# Substitutions in an antibody against an Okeania DNA-binding protein

The target is a DNA-binding protein from unclassified Okeania: MSRISKIQTKGKIDRQVYLKGTVESKAPFLETGAYELTDDTGSIWIFTKAELPEVGTEITIKGRISYQSIVVPELGNQDVGDFYVEEIERVEVENQNQEENEQQ

The starting antibody Fv, numbered sequentially along each chain, is: VH: EVQLVESGGGLVQPGGSLRLSCAASGFTDNNGWIHWVRQAPGKGLEWLGEIYPLIGRTDYADSVKGRFTISADTSKNTAYLQMNSLRAEDTAVYYCAREEFIGIYFTLYYWGQGTLVTVSS VL: DIQMTQSPSSLSASVGDRVTITCRASQDIYDELAWYQQKPGKAPKLLIYSADRLESGVPSRFSGSGSGTDFTLTISSLQPEDFATYYCQQDFGNPYTFGQGTKVEIK

Every structure and effect on binding described here comes from computation, not experiment.

## Heavy R57->Q + heavy R98->K

Heavy R57, in CDR-H2, hydrogen-bonds to the backbone of target G81, while heavy R98, in CDR-H3, lies near the like charge of target K12. The mutant carrying glutamine and lysine is predicted to be strongly detrimental, so the starting design remains the current lead.

Neither new residue holds a steady contact. The pose shifts, and contacts with target K12, I13 and R15 are lost elsewhere. Either substitution could be responsible.

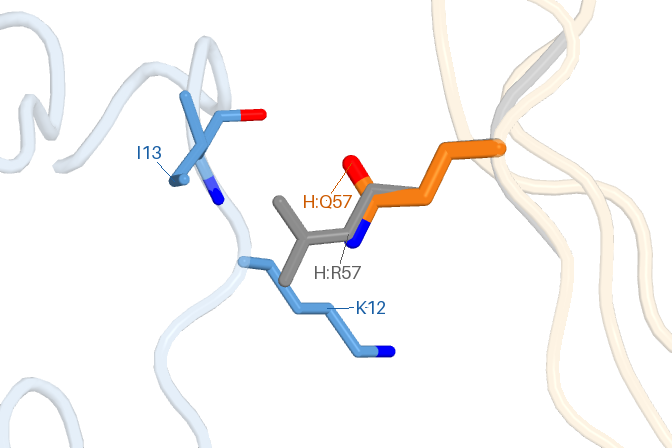
Heavy R57->Q with target K12 and I13, the old binder laid onto the new pose (old side chain gray, new orange, target residues blue). In every panel, a dashed line is a polar contact in that particular model; the discussion ignores those that don't recur across predictions.

## Heavy F106->H

Heavy F106, in CDR-H3, rests against target K6 and K10. Histidine has essentially no effect on predicted binding and is not kept.

The smaller, more polar ring packs only against K6, and heavy E99 loses its salt bridge to K10. A new hydrogen bond from the light F92 backbone to K6 may compensate.

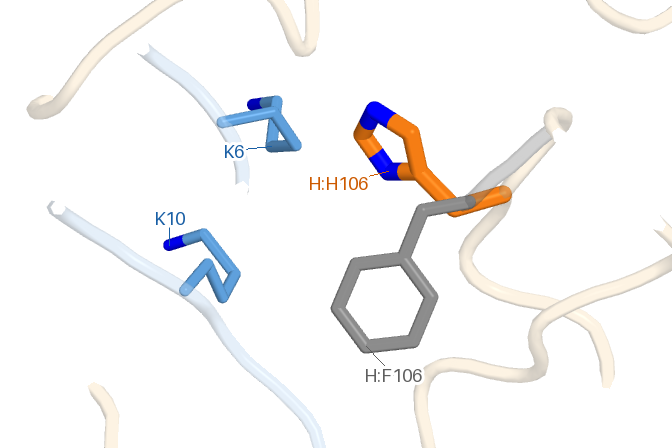
Heavy F106->H with target K6 and K10.

## Light Y30->K

Light Y30, in CDR-L1, lies against target R3, D40 and T41. With lysine here, the interface is expected to become weaker, and the mutant is dropped.

Lysine finds no lasting partner. A flexible, positive side chain is probably a poor replacement for a broad ring beside an arginine.

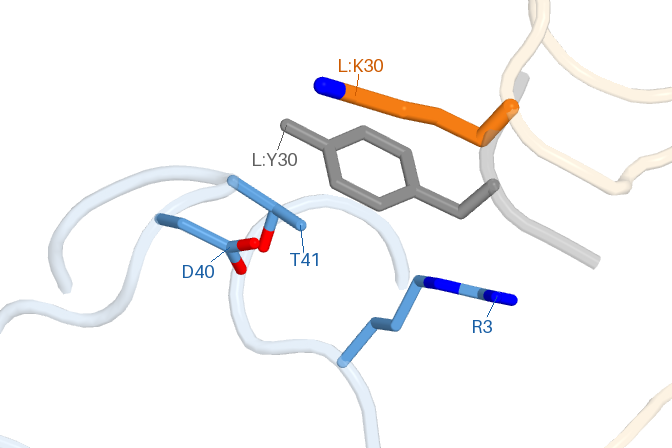
Light Y30->K with target R3, D40 and T41.

## Heavy N31->R

Heavy N31, in CDR-H1, packs against target K12, hydrogen-bonds to it through its own backbone, and also bonds to the target I13 backbone. The computed verdict on arginine is strongly detrimental, so asparagine stays.

The complex cannot be modelled reliably. A long, positive side chain plausibly disrupts the close hydrogen bonding and repels K12.

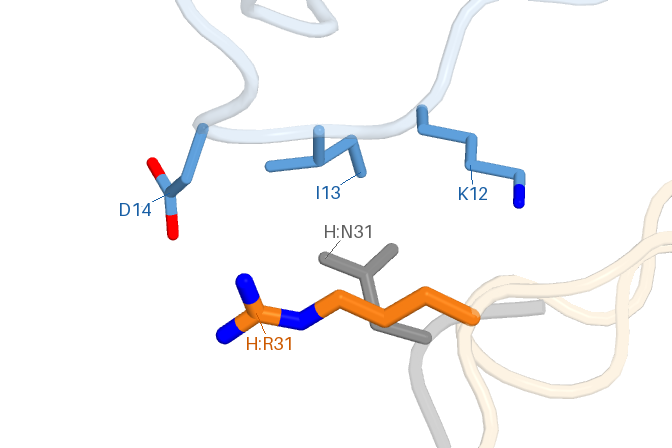
Heavy N31->R with target K12, I13 and D14.

## Heavy Y52->V + heavy G103->D

Heavy Y52, in CDR-H2, packs against target I13 and F83 and hydrogen-bonds to the I13 backbone. The backbone of heavy G103, in CDR-H3, bonds to target R15. Together the substitutions greatly weaken predicted binding and are discarded.

No dependable pose emerges. Valine lacks tyrosine's reach and hydroxyl, and aspartate restricts a backbone more than glycine does, but this mutant cannot separate the two effects.

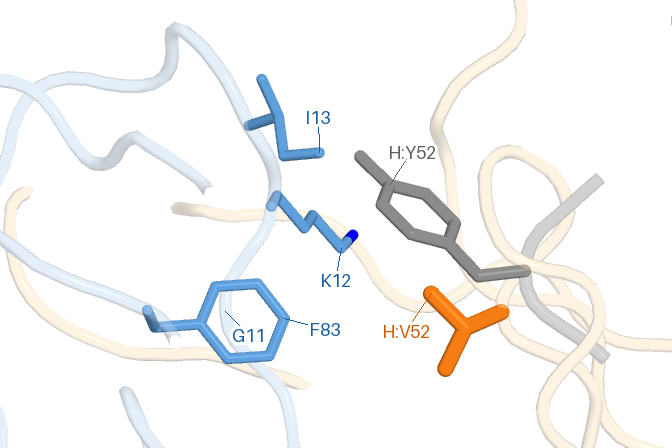
Heavy Y52->V with target G11, K12, I13 and F83.

## Heavy N31->F

Phenylalanine now replaces the asparagine that bonds to target K12 and I13. Under this substitution, the modelled interface becomes far weaker, and the current lead stands.

The pose is again uncertain. Since an uncharged ring fares badly too, repulsion alone cannot explain this position. The likelier requirement is a small side chain that can bond to the target backbone.

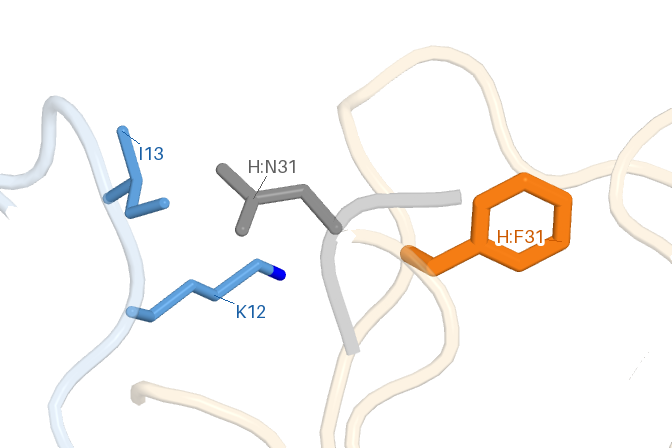
Heavy N31->F with target K12 and I13.

## Heavy E50->A + light Y30->N

Heavy E50, in CDR-H2, forms a salt bridge with target K10, and light Y30 covers target R3, D40 and T41. The computation judges this pair detrimental, and it is set aside.

Alanine makes no steady contact, asparagine only grazes R3, and packing around target F83 rearranges. Losing the salt bridge, the ring or both could account for the decline.

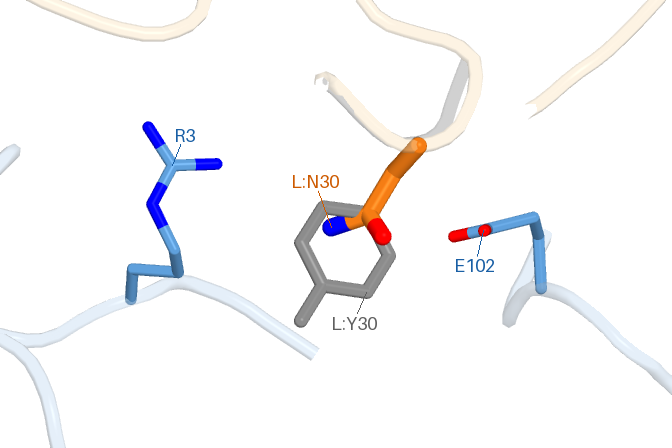
Light Y30->N with target R3 and E102, the old binder laid onto the new pose.

## Light Y96->L

Light Y96, in CDR-L3, hydrogen-bonds to target K6 and K10 and packs against K10. Leucine leaves predicted binding about the same and is not adopted.

The packing survives without the hydrogen bonds, and the heavy E99 salt bridge disappears again. These polar contacts may be dispensable, or their loss may be offset by heavy R57, which trades target G81 for Q8, D82 and F83.

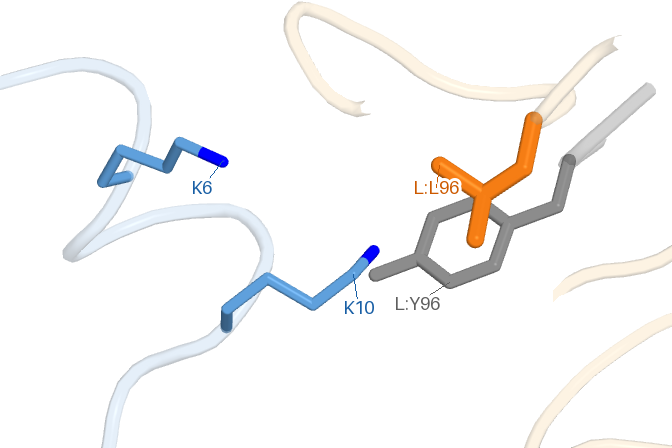
Light Y96->L with target K6 and K10.

## Heavy Y52->F + light N94->I

Heavy Y52 hydrogen-bonds to the target I13 backbone, and light N94, in CDR-L3, to target K10. With both replaced, the interface is predicted to become much weaker, so neither substitution is kept.

There is no trustworthy pose to inspect. Neither new side chain can form a hydrogen bond, which suggests that at least one of the original bonds matters.

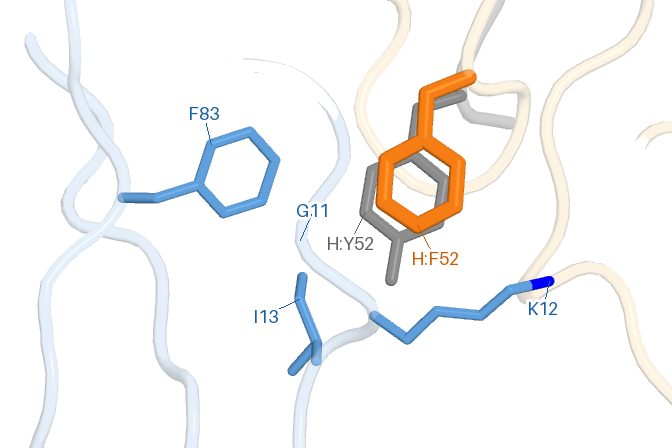
Heavy Y52->F with target G11, K12, I13 and F83.

## Heavy L54->H + light F92->L

Heavy L54, in CDR-H2, packs against target I13, while light F92, in CDR-L3, brushes target S5 and K6. The predicted effect is detrimental, and the current lead is unchanged.

Both new residues make only glancing contact. Heavy E100 loses a salt bridge to target K12, while light D91 gains one to K6. Poorer packing at I13 may contribute, but neither substitution is tested alone.

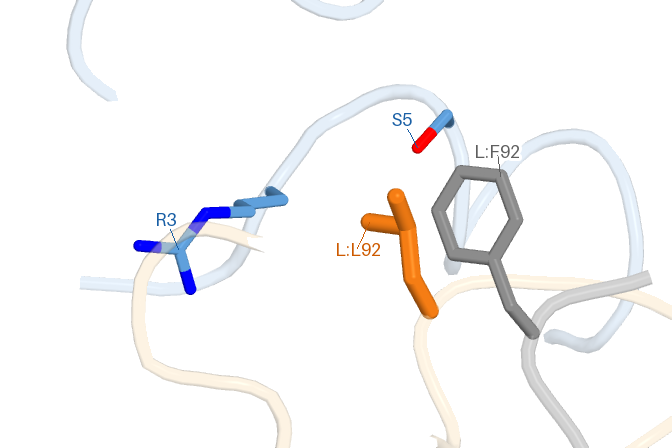
Light F92->L with target R3 and S5.

## Heavy I104->V

Heavy I104, in CDR-H3, just reaches target M1 and S2. Valine makes no appreciable difference to computed binding and is not retained.

It skims the same residues, so the methylene group removed probably contributes little.

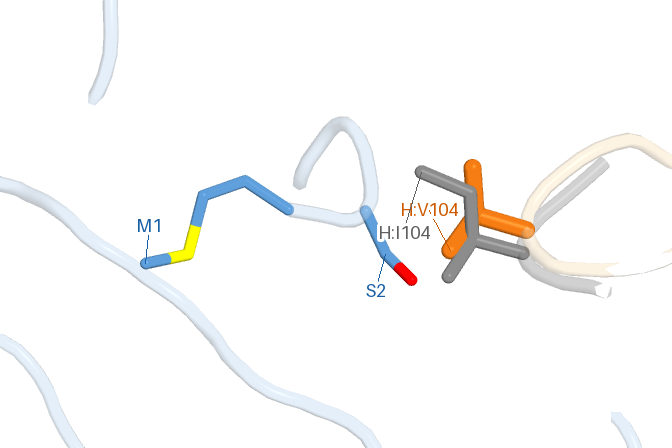
Heavy I104->V with target M1 and S2.

## Heavy L54->F + heavy I55->D

In CDR-H2, heavy L54 lies against target I13 and heavy I55 against target Y67. Under these substitutions, the interface is expected to become far weaker, and the mutant is rejected.

The binder cannot be placed with confidence. Aspartate may bring an unpaired charge onto a hydrophobic surface, or phenylalanine may crowd I13.

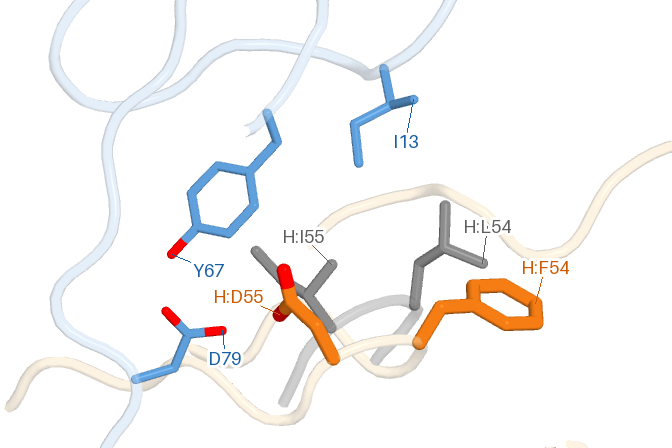
Heavy L54->F + heavy I55->D with target I13, Y67 and D79, the mutant laid onto the earlier design's pose.

## Heavy R57->K

Heavy R57, which bonds to the target G81 backbone, now changes alone. The computed verdict on lysine is detrimental, so arginine stays.

Lysine sits loosely near target T9, Y67, G81 and F83 without that bond. Charge alone appears insufficient: arginine's flat guanidinium group offers a reach and an array of hydrogen-bond donors that neither lysine nor glutamine matches.

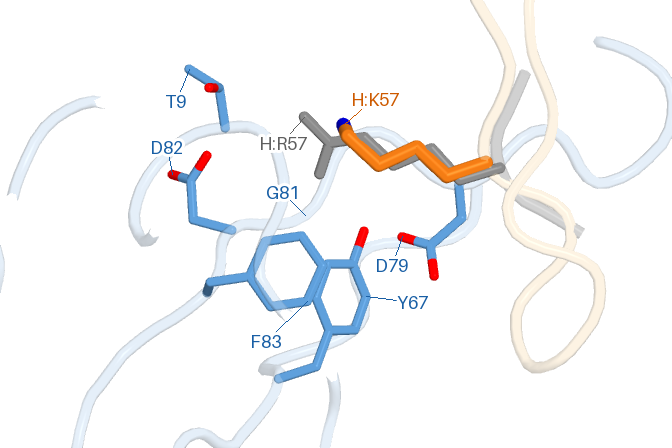
Heavy R57->K with target T9, Y67, D79, G81, D82 and F83.

## Heavy G32->A + heavy E99->L

Heavy G32, in CDR-H1, has no steady target contact, and heavy E99, in CDR-H3, forms a salt bridge with target K10. The pair improves predicted binding, and this mutant becomes the current lead.

Leucine packs against K10, while alanine stays out of contact. Heavy R57 gains contacts with target Q8 and F83, and heavy R98 no longer sits near the like charge of target K12. The heavy E100 salt bridge to K12 and the light Y96 hydrogen bond to K10 are lost.

Lysine has a hydrocarbon stem beneath its charged tip, so with heavy E50 already pairing the charge, leucine may serve better than a second acid. Alanine could also help by stiffening its loop, and the credit cannot be divided.

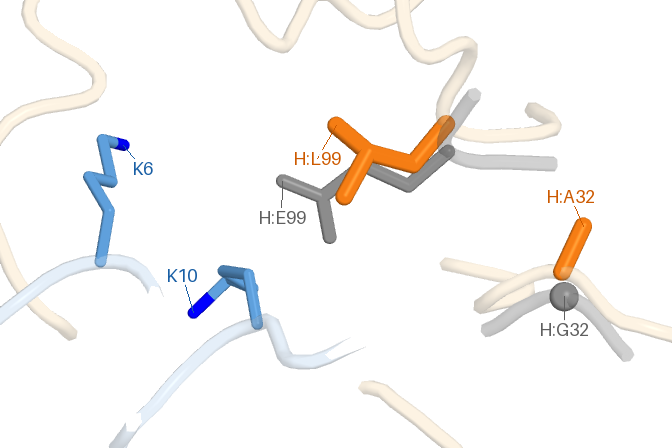
Heavy G32->A + heavy E99->L with target K6 and K10.

## Heavy I104->Q

In the current lead, heavy I104 still only grazes target M1 and S2. With glutamine, the modelled interface becomes stronger, and the substitution is carried forward.

Glutamine packs against M1. Elsewhere, heavy W33 bonds to the target K10 backbone, heavy F101 meets target V17, and light D91 forms a salt bridge with target K6. A longer, polar side chain probably suits the target's N-terminus better than branched isoleucine or valine.

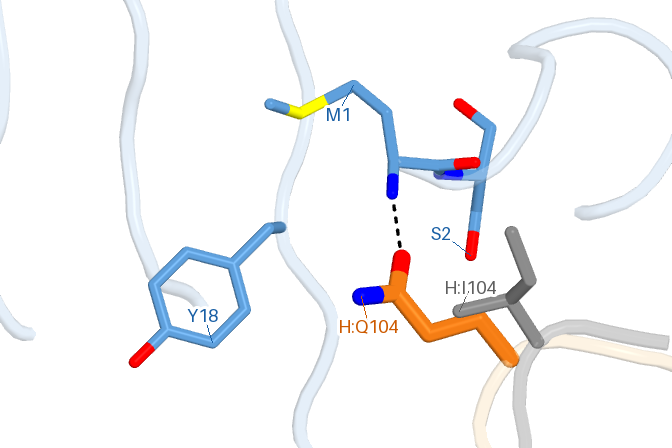
Heavy I104->Q with target M1, S2 and Y18.

## Heavy G103->D + light G93->K

The heavy G103 backbone bonds to target R15, whereas light G93, in CDR-L3, has no stable target partner. The computation judges this pair beneficial, and both substitutions join the current lead.

Neither new residue contacts the target steadily, but heavy Q104 gains hydrogen bonds to target S2 and the Q16 backbone, and packs against V17. The benefit may be indirect, through a reshaped CDR-H3, and cannot be assigned to either substitution. Aspartate's acceptance here casts suspicion on heavy Y52->V in the earlier pairing, although the surrounding sequence has since changed.

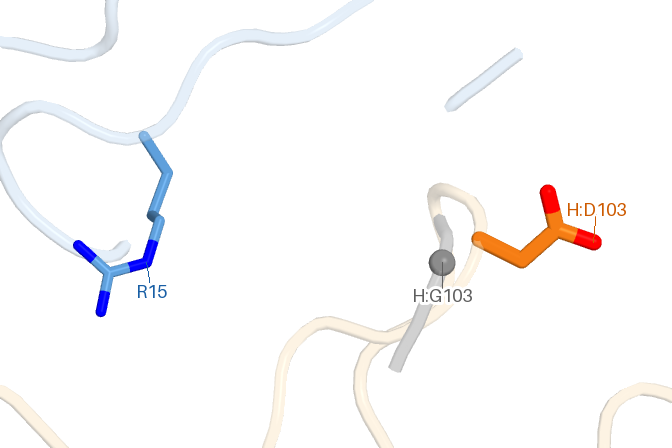
Heavy G103->D with target R15.

## Heavy L99->I

Heavy L99 packs against target K10. Its isomer isoleucine weakens predicted binding, so leucine stays.

Isoleucine still meets K10, but heavy F106 loses its packing against target I7. Branching closer to the backbone may displace this neighbouring part of the loop.

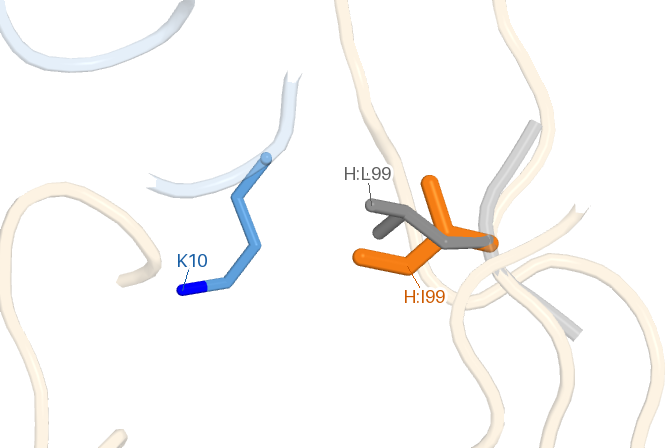
Heavy L99->I with target K10.

## The final design and the target's preferences

The best design carries heavy G32->A + heavy E99->L + heavy G103->D + heavy I104->Q + light G93->K. It is predicted to bind far better than the starting design, with a confidently modelled interface.

Its sequence is: VH: EVQLVESGGGLVQPGGSLRLSCAASGFTDNNAWIHWVRQAPGKGLEWLGEIYPLIGRTDYADSVKGRFTISADTSKNTAYLQMNSLRAEDTAVYYCARLEFIDQYFTLYYWGQGTLVTVSS VL: DIQMTQSPSSLSASVGDRVTITCRASQDIYDELAWYQQKPGKAPKLLIYSADRLESGVPSRFSGSGSGTDFTLTISSLQPEDFATYYCQQDFKNPYTFGQGTKVEIK

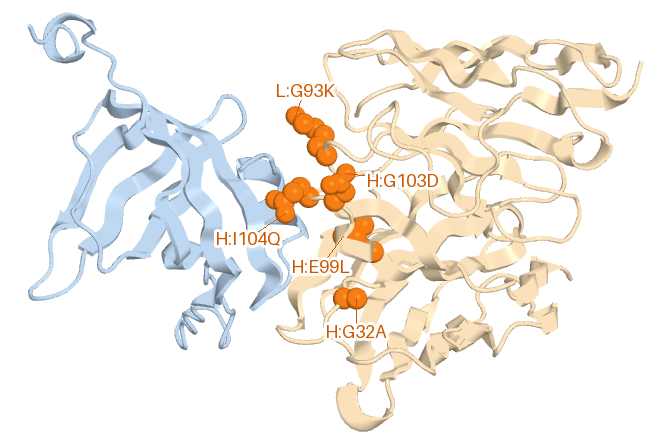
The whole final complex, with the target pale blue, the binder pale orange and side chains that differ from the start as orange spheres.

The predictions favor a binder that meets the target's basic residues with both polar partners and nonpolar packing. Around target K10, that means an acid at heavy 50, an amide at light 94, leucine at heavy 99, and packing from heavy W33, heavy F106 and light Y96. Target R3 takes the acids light D31 and E32 and the ring of light Y30, with light E32 also pairing with target K6.

They also favor hydrogen bonds to the target backbone, from compact heavy N31, aromatic heavy W33 and Y52, and long, polar heavy R57 and Q104. Hydrophobic heavy I55 covers target Y67 and F83, and heavy F101 covers target R15 and V17.

The predictions disfavor bulky residues at heavy 31, lysine at light 30 or heavy 57, and isoleucine at heavy 99. On the less certain evidence of paired substitutions, it is also best to keep heavy E50, heavy Y52 and light N94, and to avoid an acid at heavy 55.